Q: The target is a DUF218 domain-containing protein, with this sequence: MDAAHDTDRPDEAILILGAAVWPGERPSPTLKRRTEMAARLWHAGRGRAVIPCGGLGRHPPSEAEVMRRLLIAAHVPAEAIHLEDRSVRTGENIRFAQPILARLSLGRALIVTDRYHLPRVRLLARRAGLRADVAAPPLRGGRIWPQIKGALREIAAYGVALLGFRN

The starting design is a 72-residue minibinder: MPWDNPNLSDEEKLEIALDDLEEFIDQLEDFDEMTLEDFESWKASPSFQFYYEAFGGKELDEKLDREMEAKQ

Predicted starting complex, target first:
């Protein structure tokens, strides 16, 4: 029994937001991390279903299909997996998952995406009228975010320096 | 860029632009696992060039080039 849970959520589904599929039908590391997090949540007793979201991007197959393969390899029962494979945008991931939730009689989602996307995802869920919690895998490596912060700081410094130079 | 479609509302343009930026951020998290061929293709993409310019990468590269030339 999972002692960390203090609320019963019998109408919850795990909703996995899409990310890139790489050439050779391979998940991007982002797609893989989200899907593995979702599998861990499933095995921890969360969700009555798993809904991978994402249609065809730059490379086949659909993002949802690649996630389905990963979920099956992680021993999520195929019967629990319901694909949303038409969307090409995050808002569509959520909107197009709602008919699937309705067919399954599930009114609540646990949305799995990356930490830096959570504020927008919460907004999109609220606008769609979807009762949702969010979860995110830990960031890989940590060092990439400091490098991005450094780049953003350098851009700001150049902007300030350019505005400060008056010939 | 996909948000430059004149048939899109301003809200649709913003949504598409945010999705594109978020995809770029995912790629920044993932790039060290790309093959060399995929990385070079990514660097050549319109999205990469757009964000590289927006983040001031061209100005930084030009500054570094000038500093290297001054050492000679």
């Amino acid at each position: 029994m999972d002692a960390a849970h203090d609320t019963d959520r019998p109408d919850e589904a795990i909703l996995i937001l899409g990310a890139a599929v790489w050439p050779g039908e391979r998940p991007s590391p982002t797609l893989k991390r989200r899907t593995e997090m979702a599998a861990r949540l499933w095995h921890a007793g969360r969700g009555r279903a798993v809904i991978p979201c994402g249609g065809l991007g730059r490379h086949p197959p659909s993002e949802a299909e690649v996630m389905r393969r990963l979920l099956i390899a992680a021993h999520v029962p195929a019967e629990a997996i319901h694909l949303e494979d038409r969307s090409v945008r995050t808002g569509e991931n959520i909107r197009f998952a709602q008919p699937i939730l309705a067919r399954l009689s599930l009114g609540r989602a646990l949305i799995v995406t990356d930490r830096y996307h959570l504020p927008r995802v919460r907004l999109l869920a609220r606008r769609a009228g979807l009762r949702a919690d969010v979860a995110a895998p830990p960031l890989r490596g940590g060092r990439i975010w400091p490098q991005i912060k450094g780049a953003l700081r350098e851009i700001a410094a150049y902007g300030v320096a350019l505005l400060g130079f008056r010939n | 860029m996909p948000w430059d479609n004149p048939n899109l509302s301003d809200e649709e343009k913003l949504e598409i632009a945010l999705d594109d930026l978020e995809e770029f951020i995912d790629q920044l998290e993932d790039f060290d696992e790309m093959t060399l061929e995929d990385f070079e293709s990514w660097k050549a993409s319109p999205s990469f060039q757009f964000y590289y310019e927006a983040f001031g990468g061209k100005e930084l590269d030009e500054k570094l080039d000038r500093e290297m030339e001054a050492k000679q």

A: All structures and outcomes here are computed, with each change judged from a modelled complex rather than measured.

Q: Round one is Asp32Glu/Ser41Asp. The binder's Asp32, in helix 1, forms a salt bridge with the target's Arg140, while Ser41, in helix 2, has no lasting contact. What happens?

A: The pair comes out ahead in the prediction and becomes the running best. The binder shifts position, and Glu32 loses the salt bridge. Asp41 meets the target's Pro23, pairs with Arg58 and hydrogen-bonds to His59. An acid beside this basic loop plausibly explains the gain, though neither replacement is tested alone.

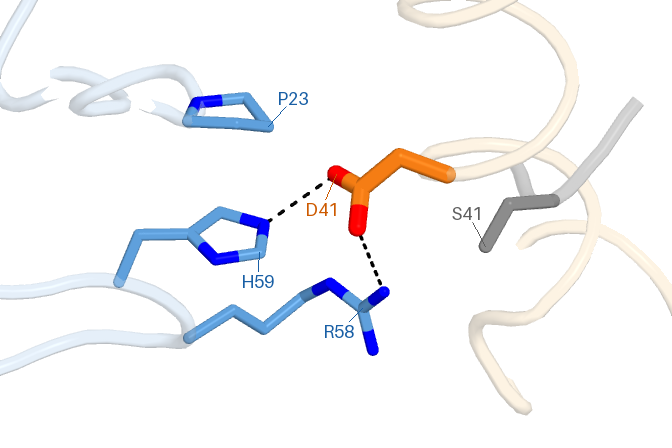
Ser41Asp beside the target's Pro23, Arg58 and His59, with the old side chain gray, the new one orange and target residues blue. These views use one predicted model apiece and draw its polar contacts as dashes; the text counts only contacts that most of the models share.

Q: What about Asp26Glu/Glu29Leu, in helix 1? Asp26 pairs with the target's Arg34 and hydrogen-bonds to Tyr116 and His117. Glu29 engages the target's Arg140 and Lys149.

A: Predicted affinity is far lower, with no reliable placement of the binder, so both are dropped. Lengthening one acid and making the other hydrophobic could each disturb this polar patch.

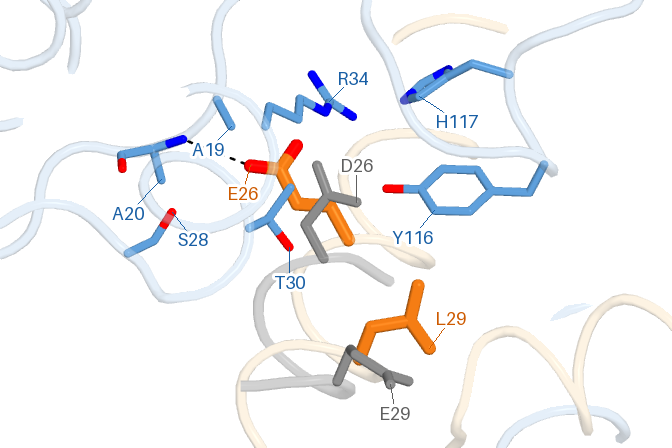
Asp26Glu/Glu29Leu near the target's Thr30, Arg34, Tyr116 and His117.

Q: How does Glu33Ser fare? Glu33, in helix 1, rests against the target's Pro29.

A: It is predicted to be harmful and is discarded. Ser33 only grazes the target's Trp22 and Pro29. Serine is probably too short to cover the proline, and it removes a negative charge near the target's Arg140.

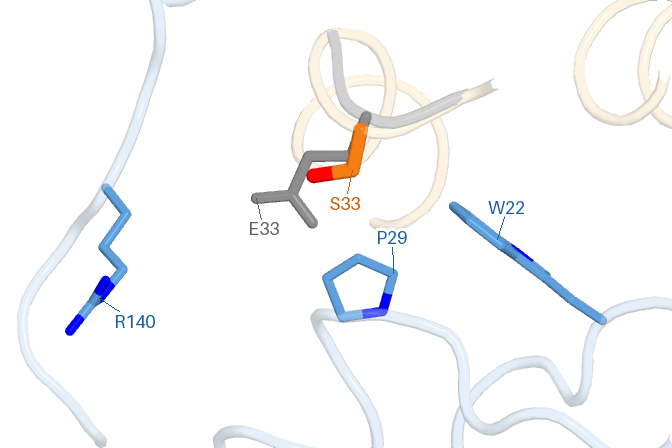
Glu33Ser with the target's Trp22, Pro29 and Arg140.

Q: Next is Ala44Thr/Lys63Tyr. Ala44, in helix 2, brushes the target's Arg58, and Lys63, in helix 4, makes no consistent contact.

A: Predicted affinity is higher, making this the running best. Thr44 hydrogen-bonds to the target's Arg58, and Tyr63 lies against Ile144 and Trp145. A hydroxyl suits arginine and an aromatic ring suits a hydrophobic patch, so either or both may contribute.

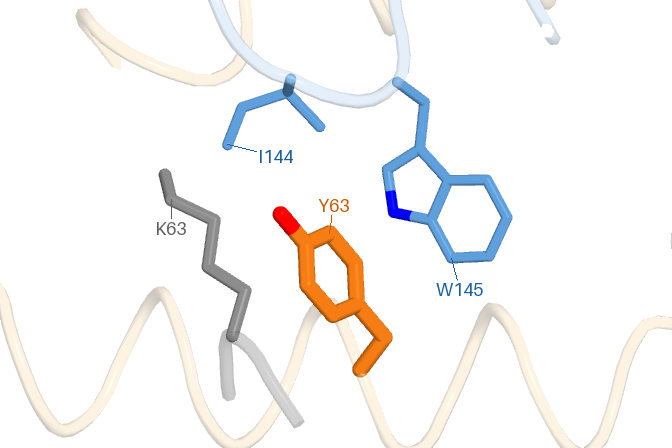
Lys63Tyr near the target's Ile144 and Trp145, with the old binder superimposed on the new pose.

Q: And Glu29Ile/Tyr63Glu? Glu29 now touches the target's Tyr116, Arg140 and Lys149, while Tyr63 covers Ile144 and Trp145.

A: This falls far behind in the prediction, yielding no dependable complex, and is dropped. Glutamate is a poor partner for hydrophobic residues, and branched isoleucine may fit badly at 29. The two effects cannot be separated.

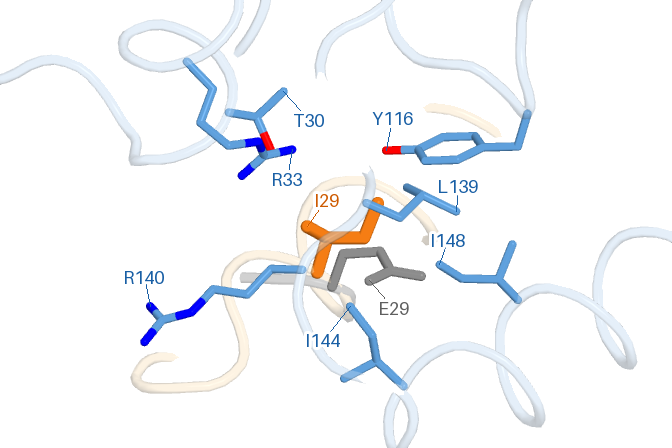
Glu29Ile among the target's Arg33, Tyr116, Arg140 and Ile148.

Q: What does Ala54Val do? Ala54, in helix 3, has no regular partner on the target.

A: It is predicted to be harmless, but brings no gain and is not kept. Val54 reaches the target's Tyr158, a contact apparently too peripheral to matter.

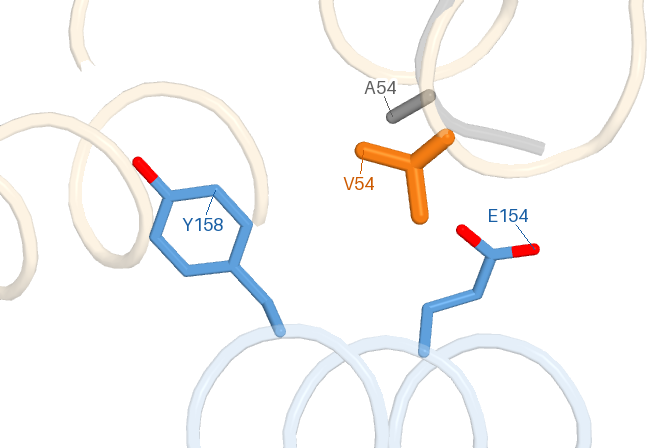
Ala54Val beside the target's Glu154 and Tyr158.

Q: Then comes Asp26Thr/Ser45Trp. Asp26 bonds with the target's Arg34, Tyr116 and His117, and sits near its like-charged Asp114. Ser45, in a loop, leans on the target's Arg58.

A: Predicted affinity is about level, so the running best stands. Thr26 gives up those bonds but touches the target's Thr30 and Tyr116, while Trp45 spreads over Ala20, Trp22 and Arg58. The added surface, or relief from charge repulsion, may offset the loss.

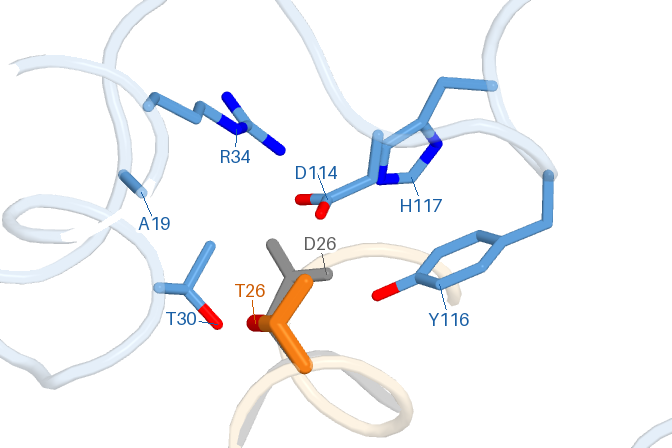
Asp26Thr near the target's Thr30, Arg34, Asp114, Tyr116 and His117.

Q: What of Gln27His/Asp41Glu? Gln27, in helix 1, skims the target's Trp22, and Asp41 engages Pro23, Arg58 and His59.

A: The pair is predicted to be very harmful and is discarded, as the binder finds no convincing position. Glutamate keeps the charge but may overreach the loop. Histidine crowding the target's Trp22 is also possible.

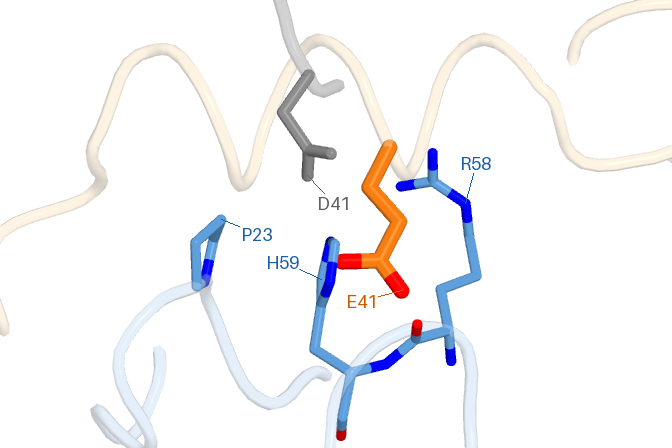
Asp41Glu by the target's Pro23, Arg58 and His59, with the variant overlaid on the earlier pose.

Q: What happens with Glu29Ala alone? Glu29 touches the target's Tyr116, pairs with Lys149 and makes a backbone hydrogen bond to Arg140.

A: Predicted affinity hardly changes, and glutamate stays. The binder shifts, and Ala29 retains the backbone bond to the target's Arg140. The charge therefore seems dispensable. If leucine and isoleucine caused the earlier trouble, their shape is a likelier reason.

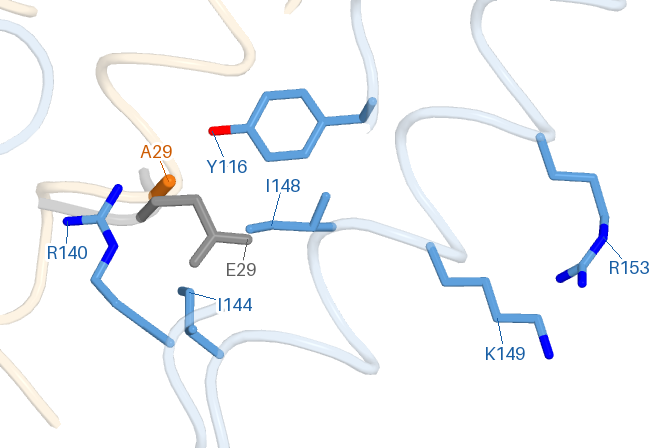
Glu29Ala near the target's Tyr116, Arg140 and Lys149.

Q: How about Leu14Arg/Glu22Leu, in helix 1? Leu14 contacts the target's Leu163, while Glu22 lies against His117 and forms a salt bridge with Arg120.

A: It comes out far behind in the prediction, without a trustworthy binding position, and is dropped. One replacement puts a charge against hydrophobic surface and the other removes an arginine's acidic partner. Either mismatch could be responsible.

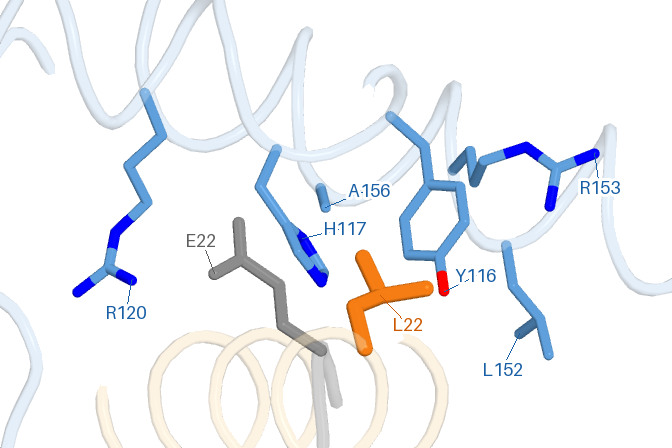
Glu22Leu near the target's Tyr116, His117 and Arg120, with the variant placed on the earlier pose.

Q: And Leu28Asn? Leu28, in helix 1, sits against the target's Lys149.

A: Predicted affinity is much lower and the model cannot settle on a complex, so leucine stays. This single replacement isolates an important position. Asparagine is polar and a poorer helix former, so it may weaken both hydrophobic packing and the helix itself.

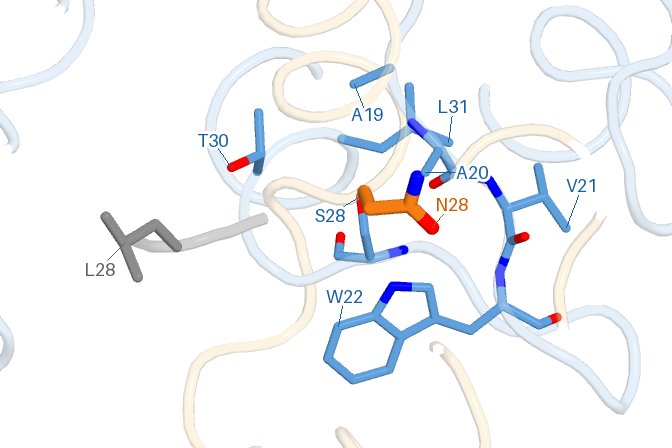
Leu28Asn with the variant overlaid on the earlier pose, showing the target's Ala19, Trp22, Thr30 and Leu31.

Q: Next is Glu29Leu/Glu32Asp. Glu29 meets the target's Tyr116, Arg140 and Lys149, and Glu32 hydrogen-bonds to the backbone of Arg143.

A: These are predicted to be strongly harmful, leaving the binder's placement uncertain, and neither is kept. The starting design tolerates Asp32, so suspicion falls on Leu29. Every variant so far with a branched hydrophobic residue there fares badly, though always alongside another replacement.

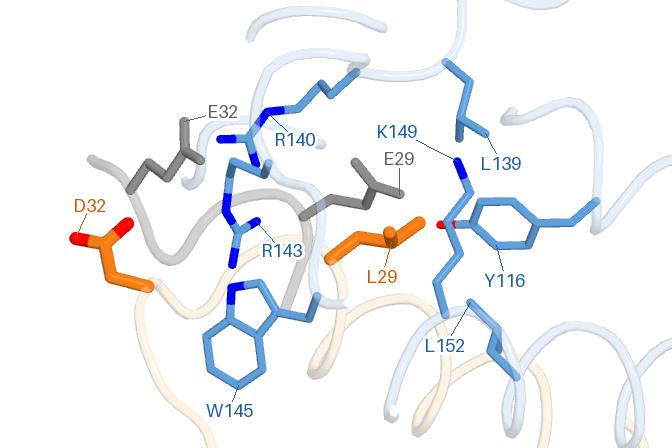
Glu29Leu/Glu32Asp near the target's Tyr116, Arg140, Arg143 and Lys149.

Q: What about Asp61Leu? Asp61, in helix 4, makes no persistent contact with the target.

A: It comes out ahead in the prediction and becomes the running best. Leu61 makes no such contact either, so its own contacts do not explain the gain. Elsewhere, the binder's Ile25 gains the target's Ala151 and Ile155, and Glu29 pairs with the target's Arg33, while a few other contacts fade. Leucine may steady the binder's fold and so adjust how helix 1 sits.

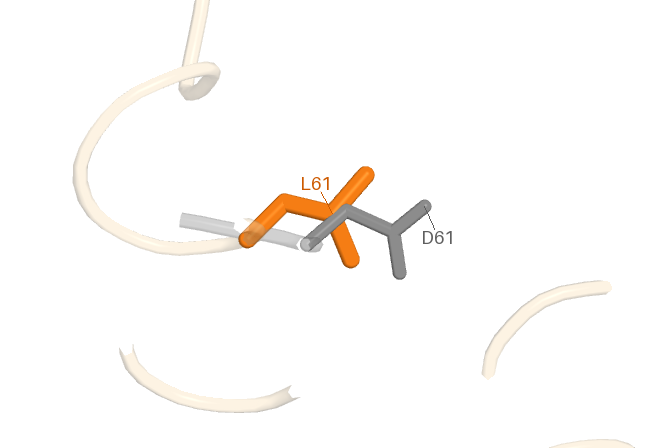
Asp61Leu, with no target residue near enough to be drawn.

Q: How does Asp26Asn/Glu67Leu do? Asp26 contacts the target's Thr30, Arg34 and His117, still close to Asp114. Glu67, in helix 4, just reaches the target's Arg143.

A: The pair is predicted to be neutral and is not adopted. Asn26 keeps the target's Thr30 and the hydrogen bond to His117, while Leu67 rests on Arg143. Removing the charge at 26 loses both an attraction and a repulsion, which may roughly cancel.

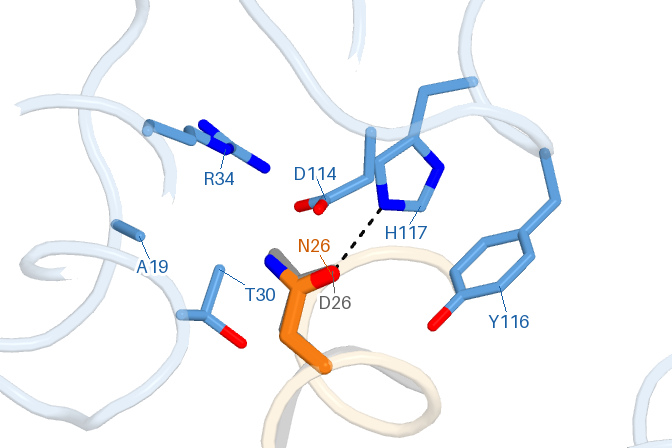
Asp26Asn among the target's Thr30, Arg34, Asp114 and His117.

Q: And Glu11Ser/Phe55Trp? Glu11, in helix 1, pairs with the target's Arg127. Phe55, in helix 3, nestles against the target's Glu154, Ile155 and Tyr158.

A: Predicted affinity is lower, so both are dropped. Ser11 loses the salt bridge, though the binder's Glu15 takes it up. Trp55 still touches the target's Ile155 and Tyr158, but the binder's Ile25 loses Ala151 and Ile155. The larger ring may displace neighboring packing, although serine could share the blame.

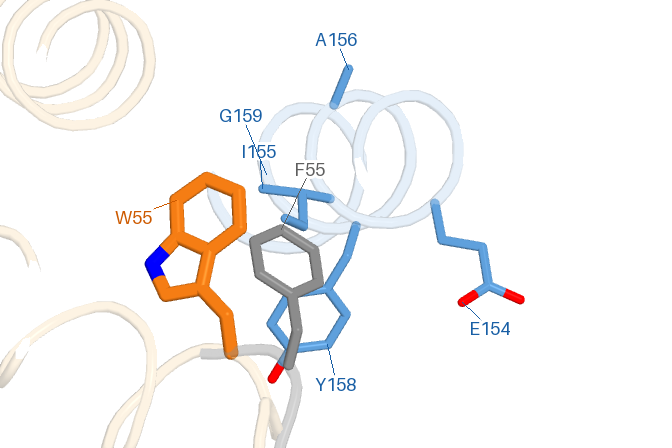
Phe55Trp beside the target's Glu154, Ile155 and Tyr158.

Q: What follows from Asp38Phe/Phe55Arg? Asp38, in helix 2, touches the target's Trp22 and pairs with Arg26, while Phe55 covers Glu154, Ile155 and Tyr158.

A: This lands far behind in the prediction, with no credible docking, and is discarded. It removes a salt bridge and brings a charge to a largely hydrophobic patch, and either could be costly.

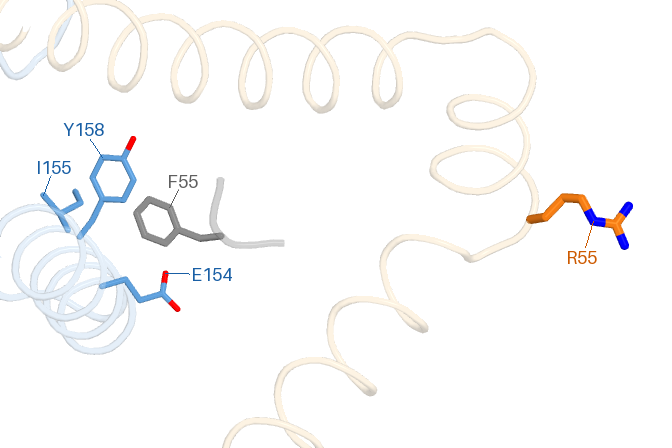
Phe55Arg near the target's Glu154, Ile155 and Tyr158, with the variant superimposed on the earlier pose.

Q: Then there is Glu23Ala/Glu29His. Glu23, in helix 1, grazes the target's Ala20. Glu29 pairs with the target's Arg33, hydrogen-bonds to Tyr116 and touches Ile148, near Asp114.

A: Predicted affinity is essentially unchanged, and the running best stays. Ala23 has no lasting contact. His29 hydrogen-bonds to the target's Arg33 and Tyr116 and lies against Trp145 and Ile148. Position 29 thus seems to accept a fairly large side chain that can hydrogen-bond.

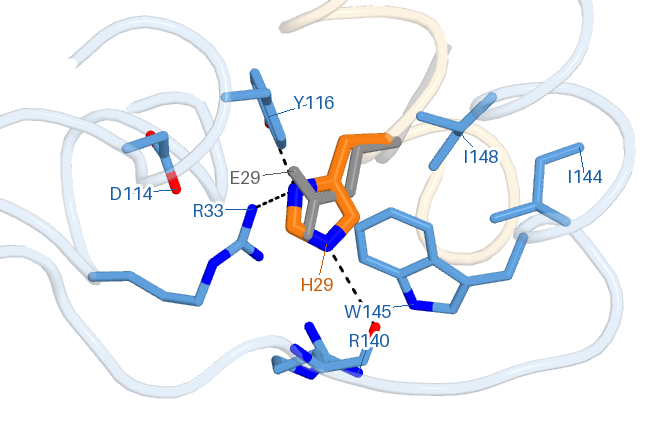
Glu29His among the target's Arg33, Tyr116, Trp145 and Ile148.

Q: What about Leu14Val/Phe55Leu? Leu14 now touches the target's Leu162, and Phe55 sits against Glu154, Ile155 and Tyr158.

A: They are predicted to be harmless, without a gain, and are not carried forward. Val14 meets the target's Arg166 instead, and Leu55 keeps the same partners as phenylalanine. A medium-sized hydrophobic residue appears sufficient at 55.

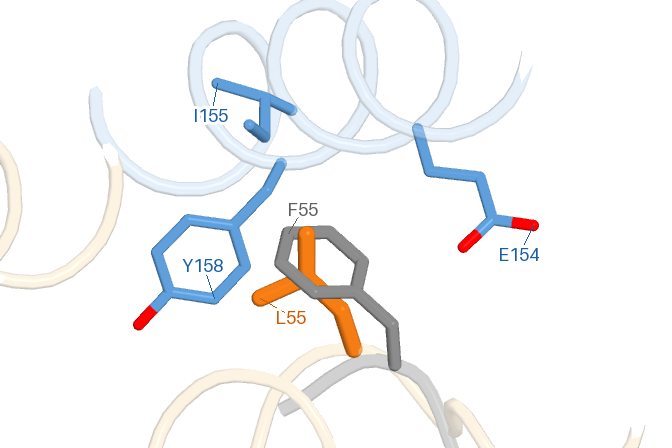
Phe55Leu beside the target's Glu154, Ile155 and Tyr158.

Q: And Ser47Ala? Ser47, in helix 3, has no stable contact with the target.

A: It comes out level in the prediction, so serine stays. Alanine does not engage the target either, which probably explains the indifference.

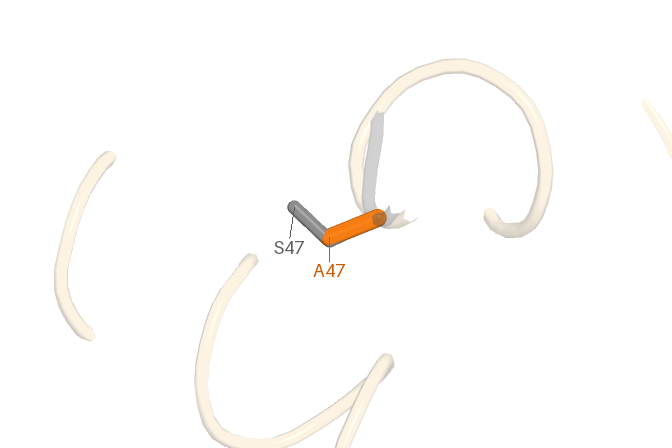
Ser47Ala, with no target residue close enough to be drawn.

Q: Which design is best overall?

A: The one from round thirteen, carrying Asp32Glu/Ser41Asp/Ala44Thr/Asp61Leu/Lys63Tyr. It comes out far ahead of the start in the prediction, with a confidently modelled interface.

Its sequence is: MPWDNPNLSDEEKLEIALDDLEEFIDQLEDFEEMTLEDFEDWKTSPSFQFYYEAFGGKELLEYLDREMEAKQ

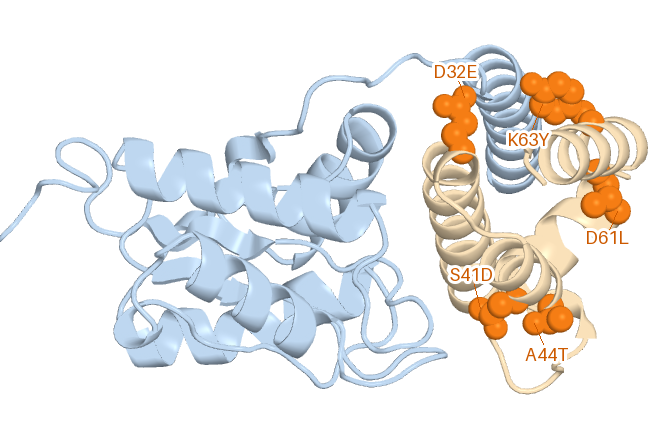
The whole final complex, with the target pale blue, the binder pale orange and side chains that differ from the start as orange spheres.

Q: What does this target want from a binder?

A: The predictions favor acids facing its arginines. In helix 1, the binder's Glu11 meets the target's Arg127, Asp19 and Glu22 meet Arg120, Asp30 meets Arg33, and Glu33 meets Arg140 while covering Pro29. In helix 2, Asp38 meets the target's Arg26, and Asp41 and Thr44 hold Arg58. Not all of these are tested individually.

They also favor hydrophobic side chains along the target's stretch from Ile144 to Leu162, supplied by the binder's Leu14, Leu21, Ile25, Leu28 and phenylalanine or leucine at 55. Tyr63 ends up against the target's Gln147, and leucine at 61 is predicted to help without touching the target. There is latitude at binder position 26, which takes aspartate, asparagine or threonine, and at 29, which takes glutamate, alanine or histidine.

The clearest things to avoid, by these predictions, are asparagine at 28 and serine at 33. Evidence from paired replacements also argues against leucine or isoleucine at 29 and, less firmly, against glutamate at 41 or 63, arginine at 14 or 55, tryptophan at 55, and hydrophobic residues in place of the acids at 22 and 38.